User: The target is an ArnR1-like winged helix-turn-helix domain-containing protein from Chlamydiota, possibly just one domain of it: MTQKAMTKDEIFVLKLYELAMQSGTPYGQIDCLEIAKAIGQNTKGAQVIARDLAQANFIKKAEVNKVYLTDHGLKLVSQIVEQQQKS

The starting nanobody is: QVQLVESGGGVVQPGRSLRLSCAASGSLSGILHMGWYRQAPGKQRELVASIFTGGGSTNYADSVKGRFTISRDNSKNTMYLQMNSLKPEDTAVYYCYANQVIPLGGGGVILYDYWGQGTQVTVSS

Predicted complex (target, then binder):
């Protein structure tokens, strides 16, 4: 079996989780620009990813370019990490 | 349920090293984030170092960068903090931490935060 490649959306939600946990909660509100910088996306690319993730209810938008995970988003993060640990 | 057990704390002179260990046991599925926090007398608890299980990314407080290294041994379910070039300001109780995310069938999650009992690190001449 080939190793499963992660999509840009999956990379975004994993980084959002990581940054949120640095502030003490997996629901932490994180500046979309901080996420973009951390994953190597420009501002516009990150905004498109965030829009798509919000439409799918994996994240929600908050004031001033901040985003945070929903429970669906956390479930997705858990599934991605579990898949990475299985071979 | 997850249990975290720290070891490796002690009293050392400035400039010396210590290695802290945190052994995790129990139902470990869904642990996505582990780390070390510390609380010095008169200060708020602060993150020292963390490791994301989804790719091994690490994060460090500025005050410890270049001196401390976090690592995991997945085969032993053990996390380590190597603390080099210790300074008096590193004196604190050090806590192991883990965040566990348990998916529910209906789309929600249950979150658990686990803390160890803490281990004292004292850096004094």
């Amino acid at each position: 079996m080939t190793q499963k490649a992660m999509t840009k959306d999956e990379i975004f939600v994993l980084k959002l989780y990581e940054l949120a946990m640095q502030s003490g909660t997996p629901y932490g509100q994180i500046d979309c620009l901080e996420i973009a910088k951390a994953i190597g996306q420009n501002t516009k690319g990150a905004q498109v990813i965030a829009r798509d993730l919000a439409q799918a209810n994996f994240i929600k938008k908050a004031e001033v370019n901040k985003v945070y995970l929903t429970d669906h988003g956390l479930k997705l993060v858990s599934q991605i990490v579990e898949q990475q640990q299985k071979s | 349920q997850v249990q975290l057990v720290e070891s490796g704390g002690g009293v050392v002179q400035p400039g010396r090293s210590l290695r802290l260990s945190c052994a995790a046991s129990g139902s470990l599925s869904g642990i996505l984030h582990m780390g070390w926090y510390r609380q010095a007398p008169g200060k708020q608890r602060e993150l020292v170092a963390s490791i994301f299980t989804g790719g091994g990314s690490t994060n460090y407080a500025d005050s410890v960068k270049g001196r401390f290294t976090i690592s995991r041994d997945n085969s032993k379910n053990t996390m380590y903090l190597q603390m080099n070039s210790l300074k008096p300001e590193d004196t604190a109780v050090y806590y192991c931490y883990a965040n566990q995310v348990i998916p529910l069938g209906g789309g929600g999650v249950i979150l658990y935060d686990y803390w160890g009992q803490g281990t004292q690190v004292t850096v004094s001449s």

How does it sit?

Advisor: It lies across a mostly helical face. Its CDR1 covers target Tyr17, Met21 and Val81, CDR2 lies against Leu14, Glu18 and Gln22, and CDR3 reaches from Tyr17 to Leu74, Lys75 and the loop at Pro26. Numbering is sequential along each chain, with no antibody scheme.

All structures and binding effects here come from computation, not experiment. Each design is compared with the reference, the best so far, initially this one.

User: What does S57G in CDR2 do?

Advisor: It is expected to reduce affinity sharply. Binder Ser57 only grazes target Lys15 and Glu18, yet with glycine no reliable pose emerges. So little contact cannot explain the loss, though glycine may loosen the loop.

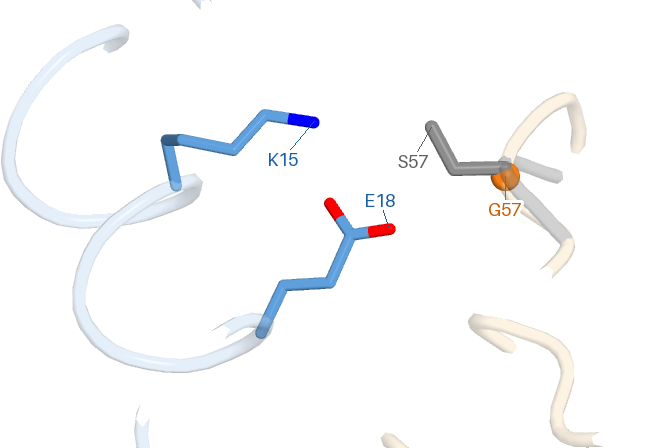
S57G overlaid on the earlier pose near target Lys15 and Glu18, with the old side chain gray, the new residue orange and the target blue. These views use one predicted model apiece and draw its polar contacts as dashes; the description keeps to bonds found in a majority of the models.

User: And L111E in CDR3?

Advisor: This edit is expected to enhance affinity, and becomes the reference. Leucine rests against target Pro26, Tyr27 and Leu74, while glutamate keeps only Pro26 and Leu74. The contacts don't explain the gain, but a charged tip may suit a partly exposed site.

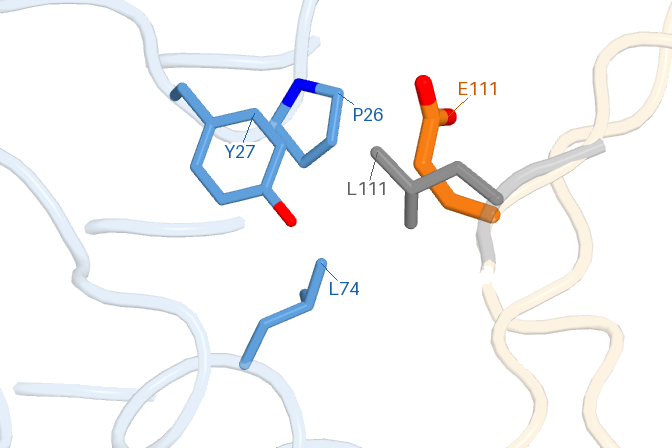
L111E with target Pro26, Tyr27 and Leu74.

User: How does N99L, also in CDR3, fare?

Advisor: Affinity is expected to drop, so Asn99 stays. Leucine still touches target Met21 but cannot reproduce asparagine's hydrogen bond to Tyr17, a likely cost. Binder His33 and Glu111 gain hydrogen bonds to target Tyr17 and Tyr27, but packing on Leu14, Met21 and Pro26 thins.

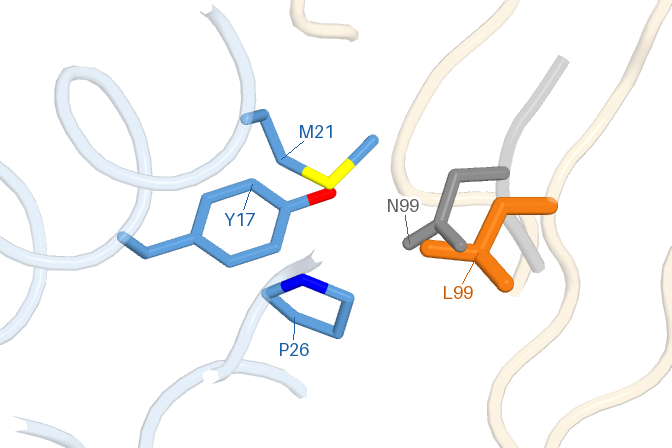
N99L with target Tyr17, Met21 and Pro26.

User: What about G107Y in the same loop?

Advisor: Predicted affinity is about unchanged, and so is the reference. Glycine skims target Asp71, His72 and Lys75, and even the large tyrosine ring merely brushes the latter two.

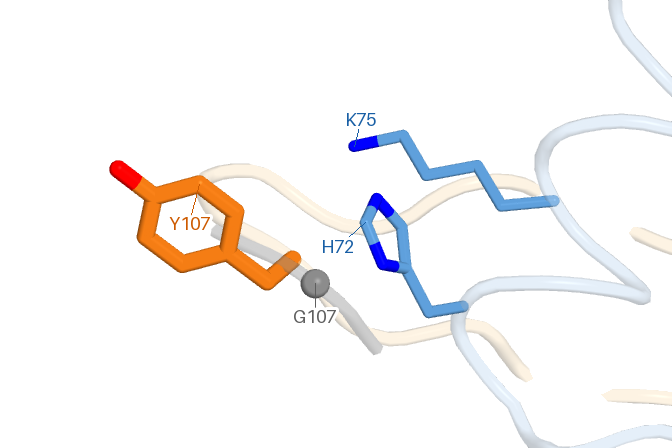
G107Y with target His72 and Lys75.

User: And N99H?

Advisor: Histidine is expected to enhance affinity, and is carried forward. It preserves asparagine's hydrogen bond to target Tyr17 and its Met21 contact, while adding packing against Tyr17 and Pro26. A polar ring seems to supply both the bond that leucine lacks and extra surface.

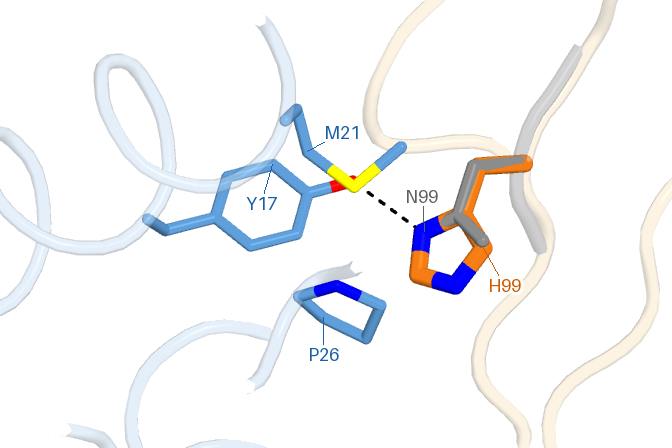
N99H with target Tyr17, Met21 and Pro26.

User: What happens with F52M in CDR2?

Advisor: The expected result is enhanced affinity, making this the reference. Phenylalanine touches target Leu14, Tyr17, Glu18 and Val81, and methionine keeps just Tyr17 and Glu18. However, backbone hydrogen bonds appear from binder Ile31 to target Gln85 and from binder Gly55 to target Gln84. The flexible side chain may let the loops settle better.

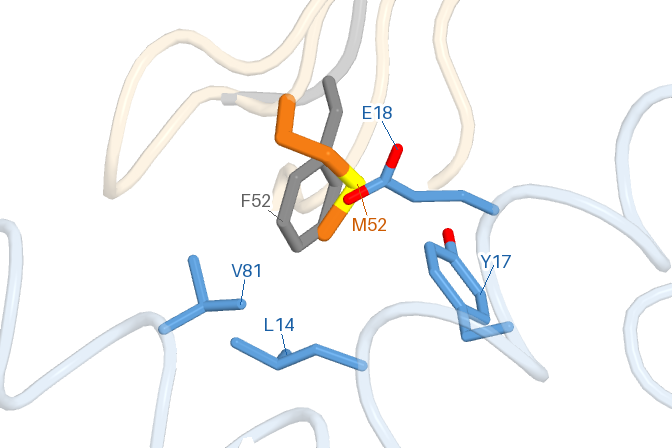
F52M with target Leu14, Tyr17, Glu18 and Val81.

User: How about S57Y?

Advisor: It is expected to reduce affinity greatly, and is set aside. In the current reference, Ser57 hydrogen-bonds to target Glu18. Tyrosine trades that for packing on Leu14, and binder Ile31 loses its bond to target Gln85. Together with the glycine result, this suggests a need for a small polar side chain.

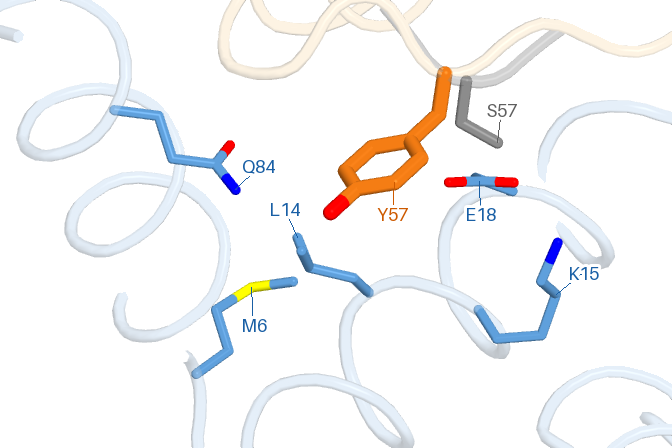
S57Y with target Leu14, Lys15 and Glu18.

User: What does H33F in CDR1 do?

Advisor: Phenylalanine is expected to enhance affinity, and joins the reference. Like histidine, it lies against target Tyr17 and Met21, and a nonpolar ring plausibly matches them better. The gain comes although binder Ile31 and Gly55 lack their backbone bonds, and Glu111 shifts from target Pro26 to Leu74.

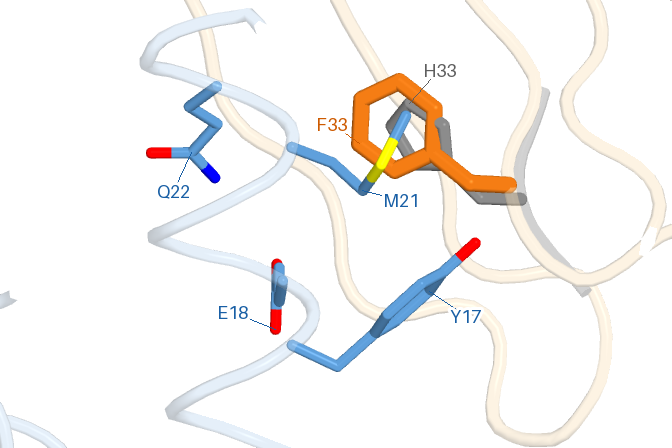
H33F with target Tyr17, Glu18, Met21 and Gln22.

User: And G55K in CDR2?

Advisor: Little change in affinity is expected, so Gly55 remains. Lysine leans on target Gln84, which glycine scarcely reaches, and binder Ile31 regains its bond to target Gln85. These peripheral contacts seem to count for little.

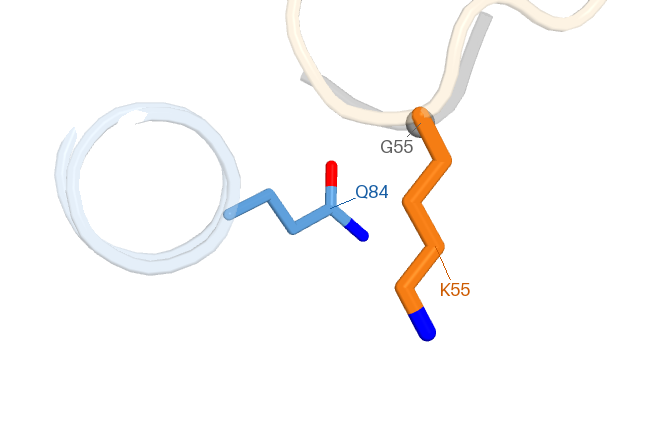
G55K with target Gln84.

User: What about V101E in CDR3?

Advisor: A large reduction in affinity is expected, and valine is kept. It nestles against target Leu74 and Ser78, whereas the glutamate design has no dependable pose. Burying a charge beside that leucine is probably too costly.

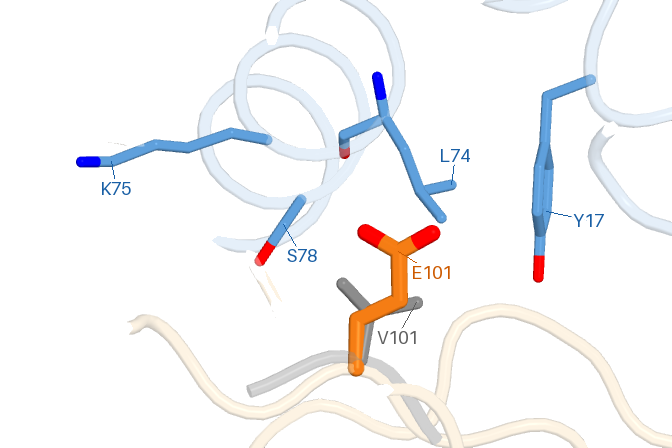
V101E overlaid on the earlier pose near target Tyr17, Leu74, Lys75 and Ser78.

User: How does G107T compare?

Advisor: It leaves expected affinity much the same, and is not adopted. Where glycine makes only glancing contact, threonine packs against target His72 and forms a backbone-to-backbone hydrogen bond with it. As with tyrosine, the position appears tolerant.

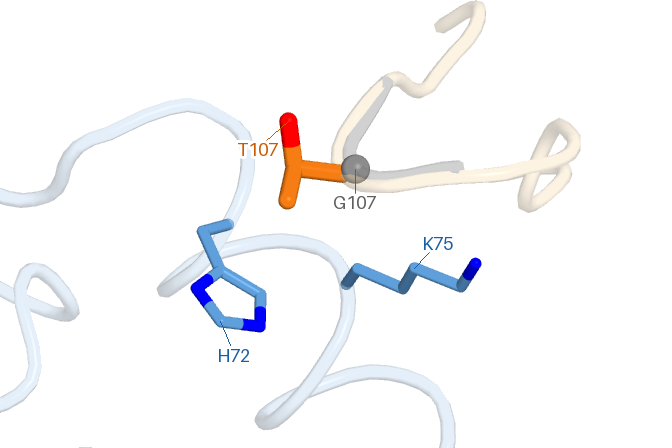
G107T with target His72 and Lys75.

User: And F33Y?

Advisor: This is expected to reduce affinity severely, so Phe33 stays. Phenylalanine sits on target Tyr17 and Met21, but with tyrosine no trustworthy pose is found. The added hydroxyl may have neither room nor a partner there.

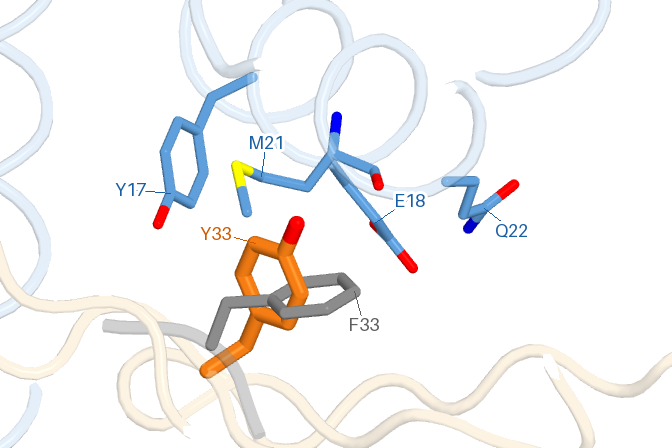
F33Y overlaid on the earlier pose near target Tyr17, Glu18, Met21 and Gln22.

User: What does M52Y do?

Advisor: Expected affinity falls steeply, and methionine is retained. In this reference it touches target Leu14, Tyr17 and Glu18. Tyrosine adds Val81, but binder Thr53 loses a hydrogen bond to target Gln85. Both aromatics trail methionine, suggesting that a rigid ring fits poorly despite touching more.

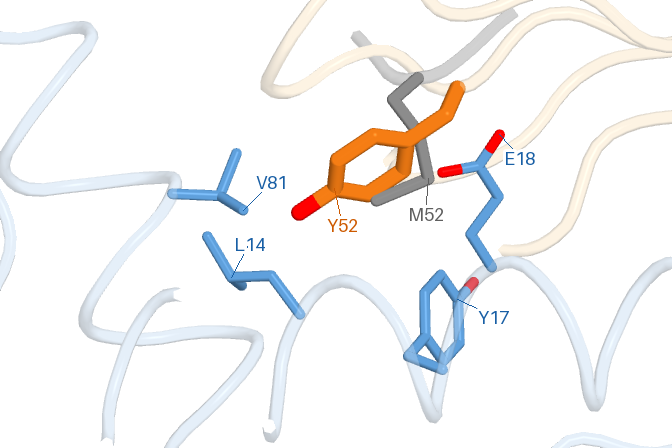
M52Y with target Leu14, Tyr17, Glu18 and Val81.

User: How about G54L, nearby in CDR2?

Advisor: Affinity is expected to hold roughly steady, and the reference stands. Glycine hardly meets the target, while leucine contacts its Leu14, Val81 and Gln84. Binder Met52 loses target Leu14, however, and Thr53 now bonds to Gln85 through the backbone, so the changes may cancel.

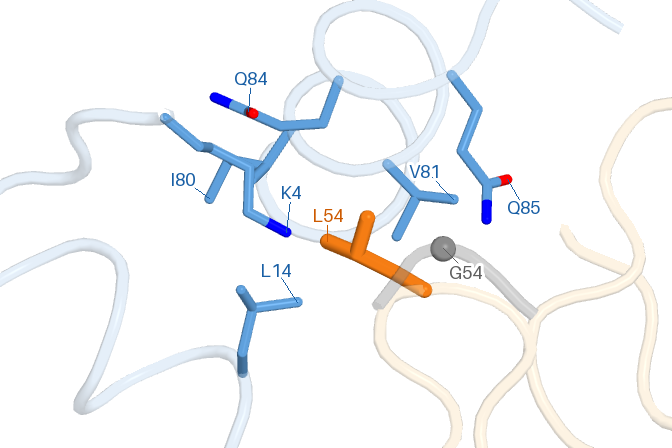
G54L with target Leu14, Val81, Gln84 and Gln85.

User: And Y97F at the base of CDR3?

Advisor: No real shift in affinity is expected, so Tyr97 stays. Either ring rests on target Met21, and binder Phe33 picks up target Gln22. The hydroxyl looks dispensable.

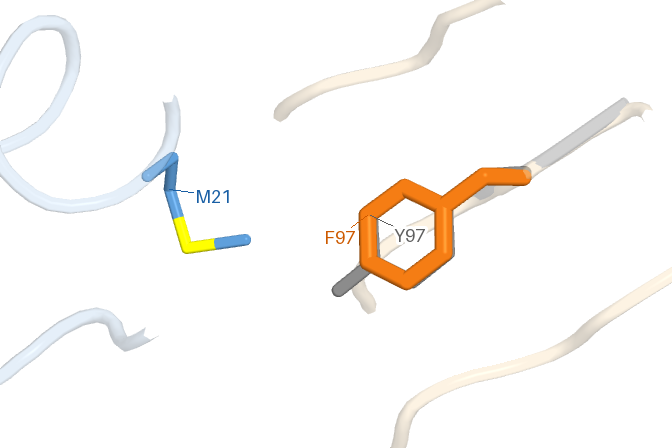
Y97F with target Met21.

User: What about G54N?

Advisor: Its predicted affinity is about level with the reference, which keeps glycine. Asparagine turns faint contacts with target Val81 and Gln84 into packing, but, like leucine, brings no clear benefit.

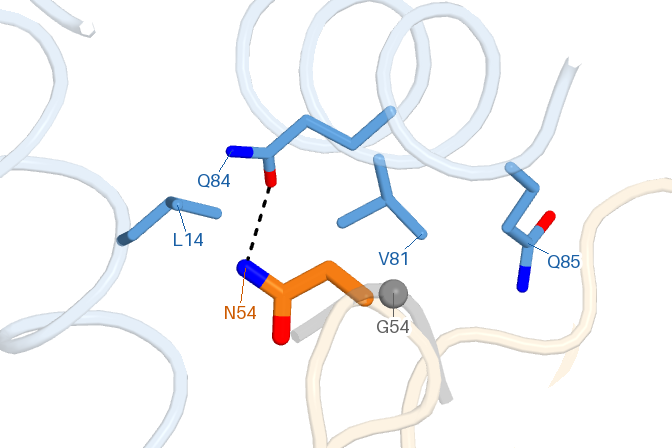
G54N with target Leu14, Val81, Gln84 and Gln85.

User: How does L32K in CDR1 fare?

Advisor: Lysine is expected to reduce affinity substantially, and is not kept. It retains leucine's contacts with target Tyr17, Ser78 and Val81, and adds hydrogen bonding to Ser78 and a salt bridge to Glu82. These presumably fail to repay the cost of pulling a charge from water into a largely nonpolar site.

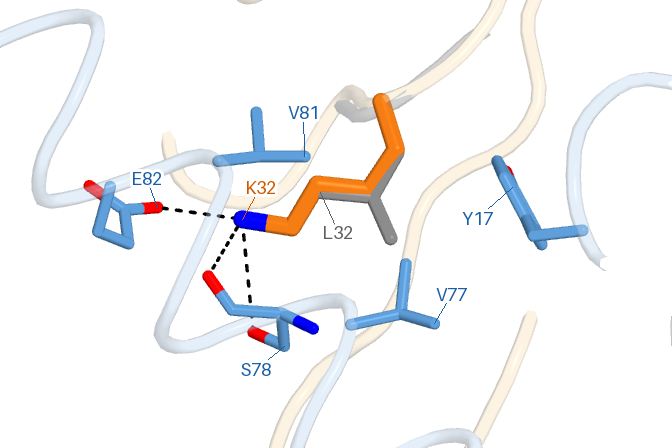
L32K with target Tyr17, Ser78, Val81 and Glu82.

User: Which design is best overall, and what does this target want?

Advisor: The best combines L111E, N99H, F52M and H33F. It has a confidently modelled interface and is expected to enhance affinity greatly over the start. Its sequence is: QVQLVESGGGVVQPGRSLRLSCAASGSLSGILFMGWYRQAPGKQRELVASIMTGGGSTNYADSVKGRFTISRDNSKNTMYLQMNSLKPEDTAVYYCYAHQVIPLGGGGVIEYDYWGQGTQVTVSS

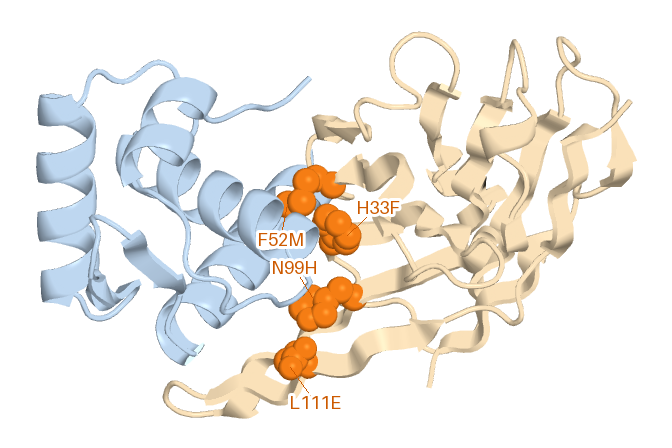
The final complex, with the target pale blue, the binder pale orange and side chains that differ from the start as orange spheres.

The predictions favor nonpolar binder residues over target Tyr17, Met21, Leu74 and Val81: Leu32, Phe33, Val101 and a flexible Met52, with either ring tested at 97. They favor polar partners at specific spots, with binder His99 bonding to target Tyr17 and a small Ser57 facing Glu18, and prefer glutamate to leucine at 111. The CDR3 backbone also holds target Lys75, though no edit tests that directly.

They disfavor lysine at binder position 32, glutamate at 101, tyrosine at 33, 52 or 57, glycine at 57 and leucine at 99. Positions 54, 55 and 107 accept the edits tried without clear gain, so extra contacts alone do not raise predicted affinity.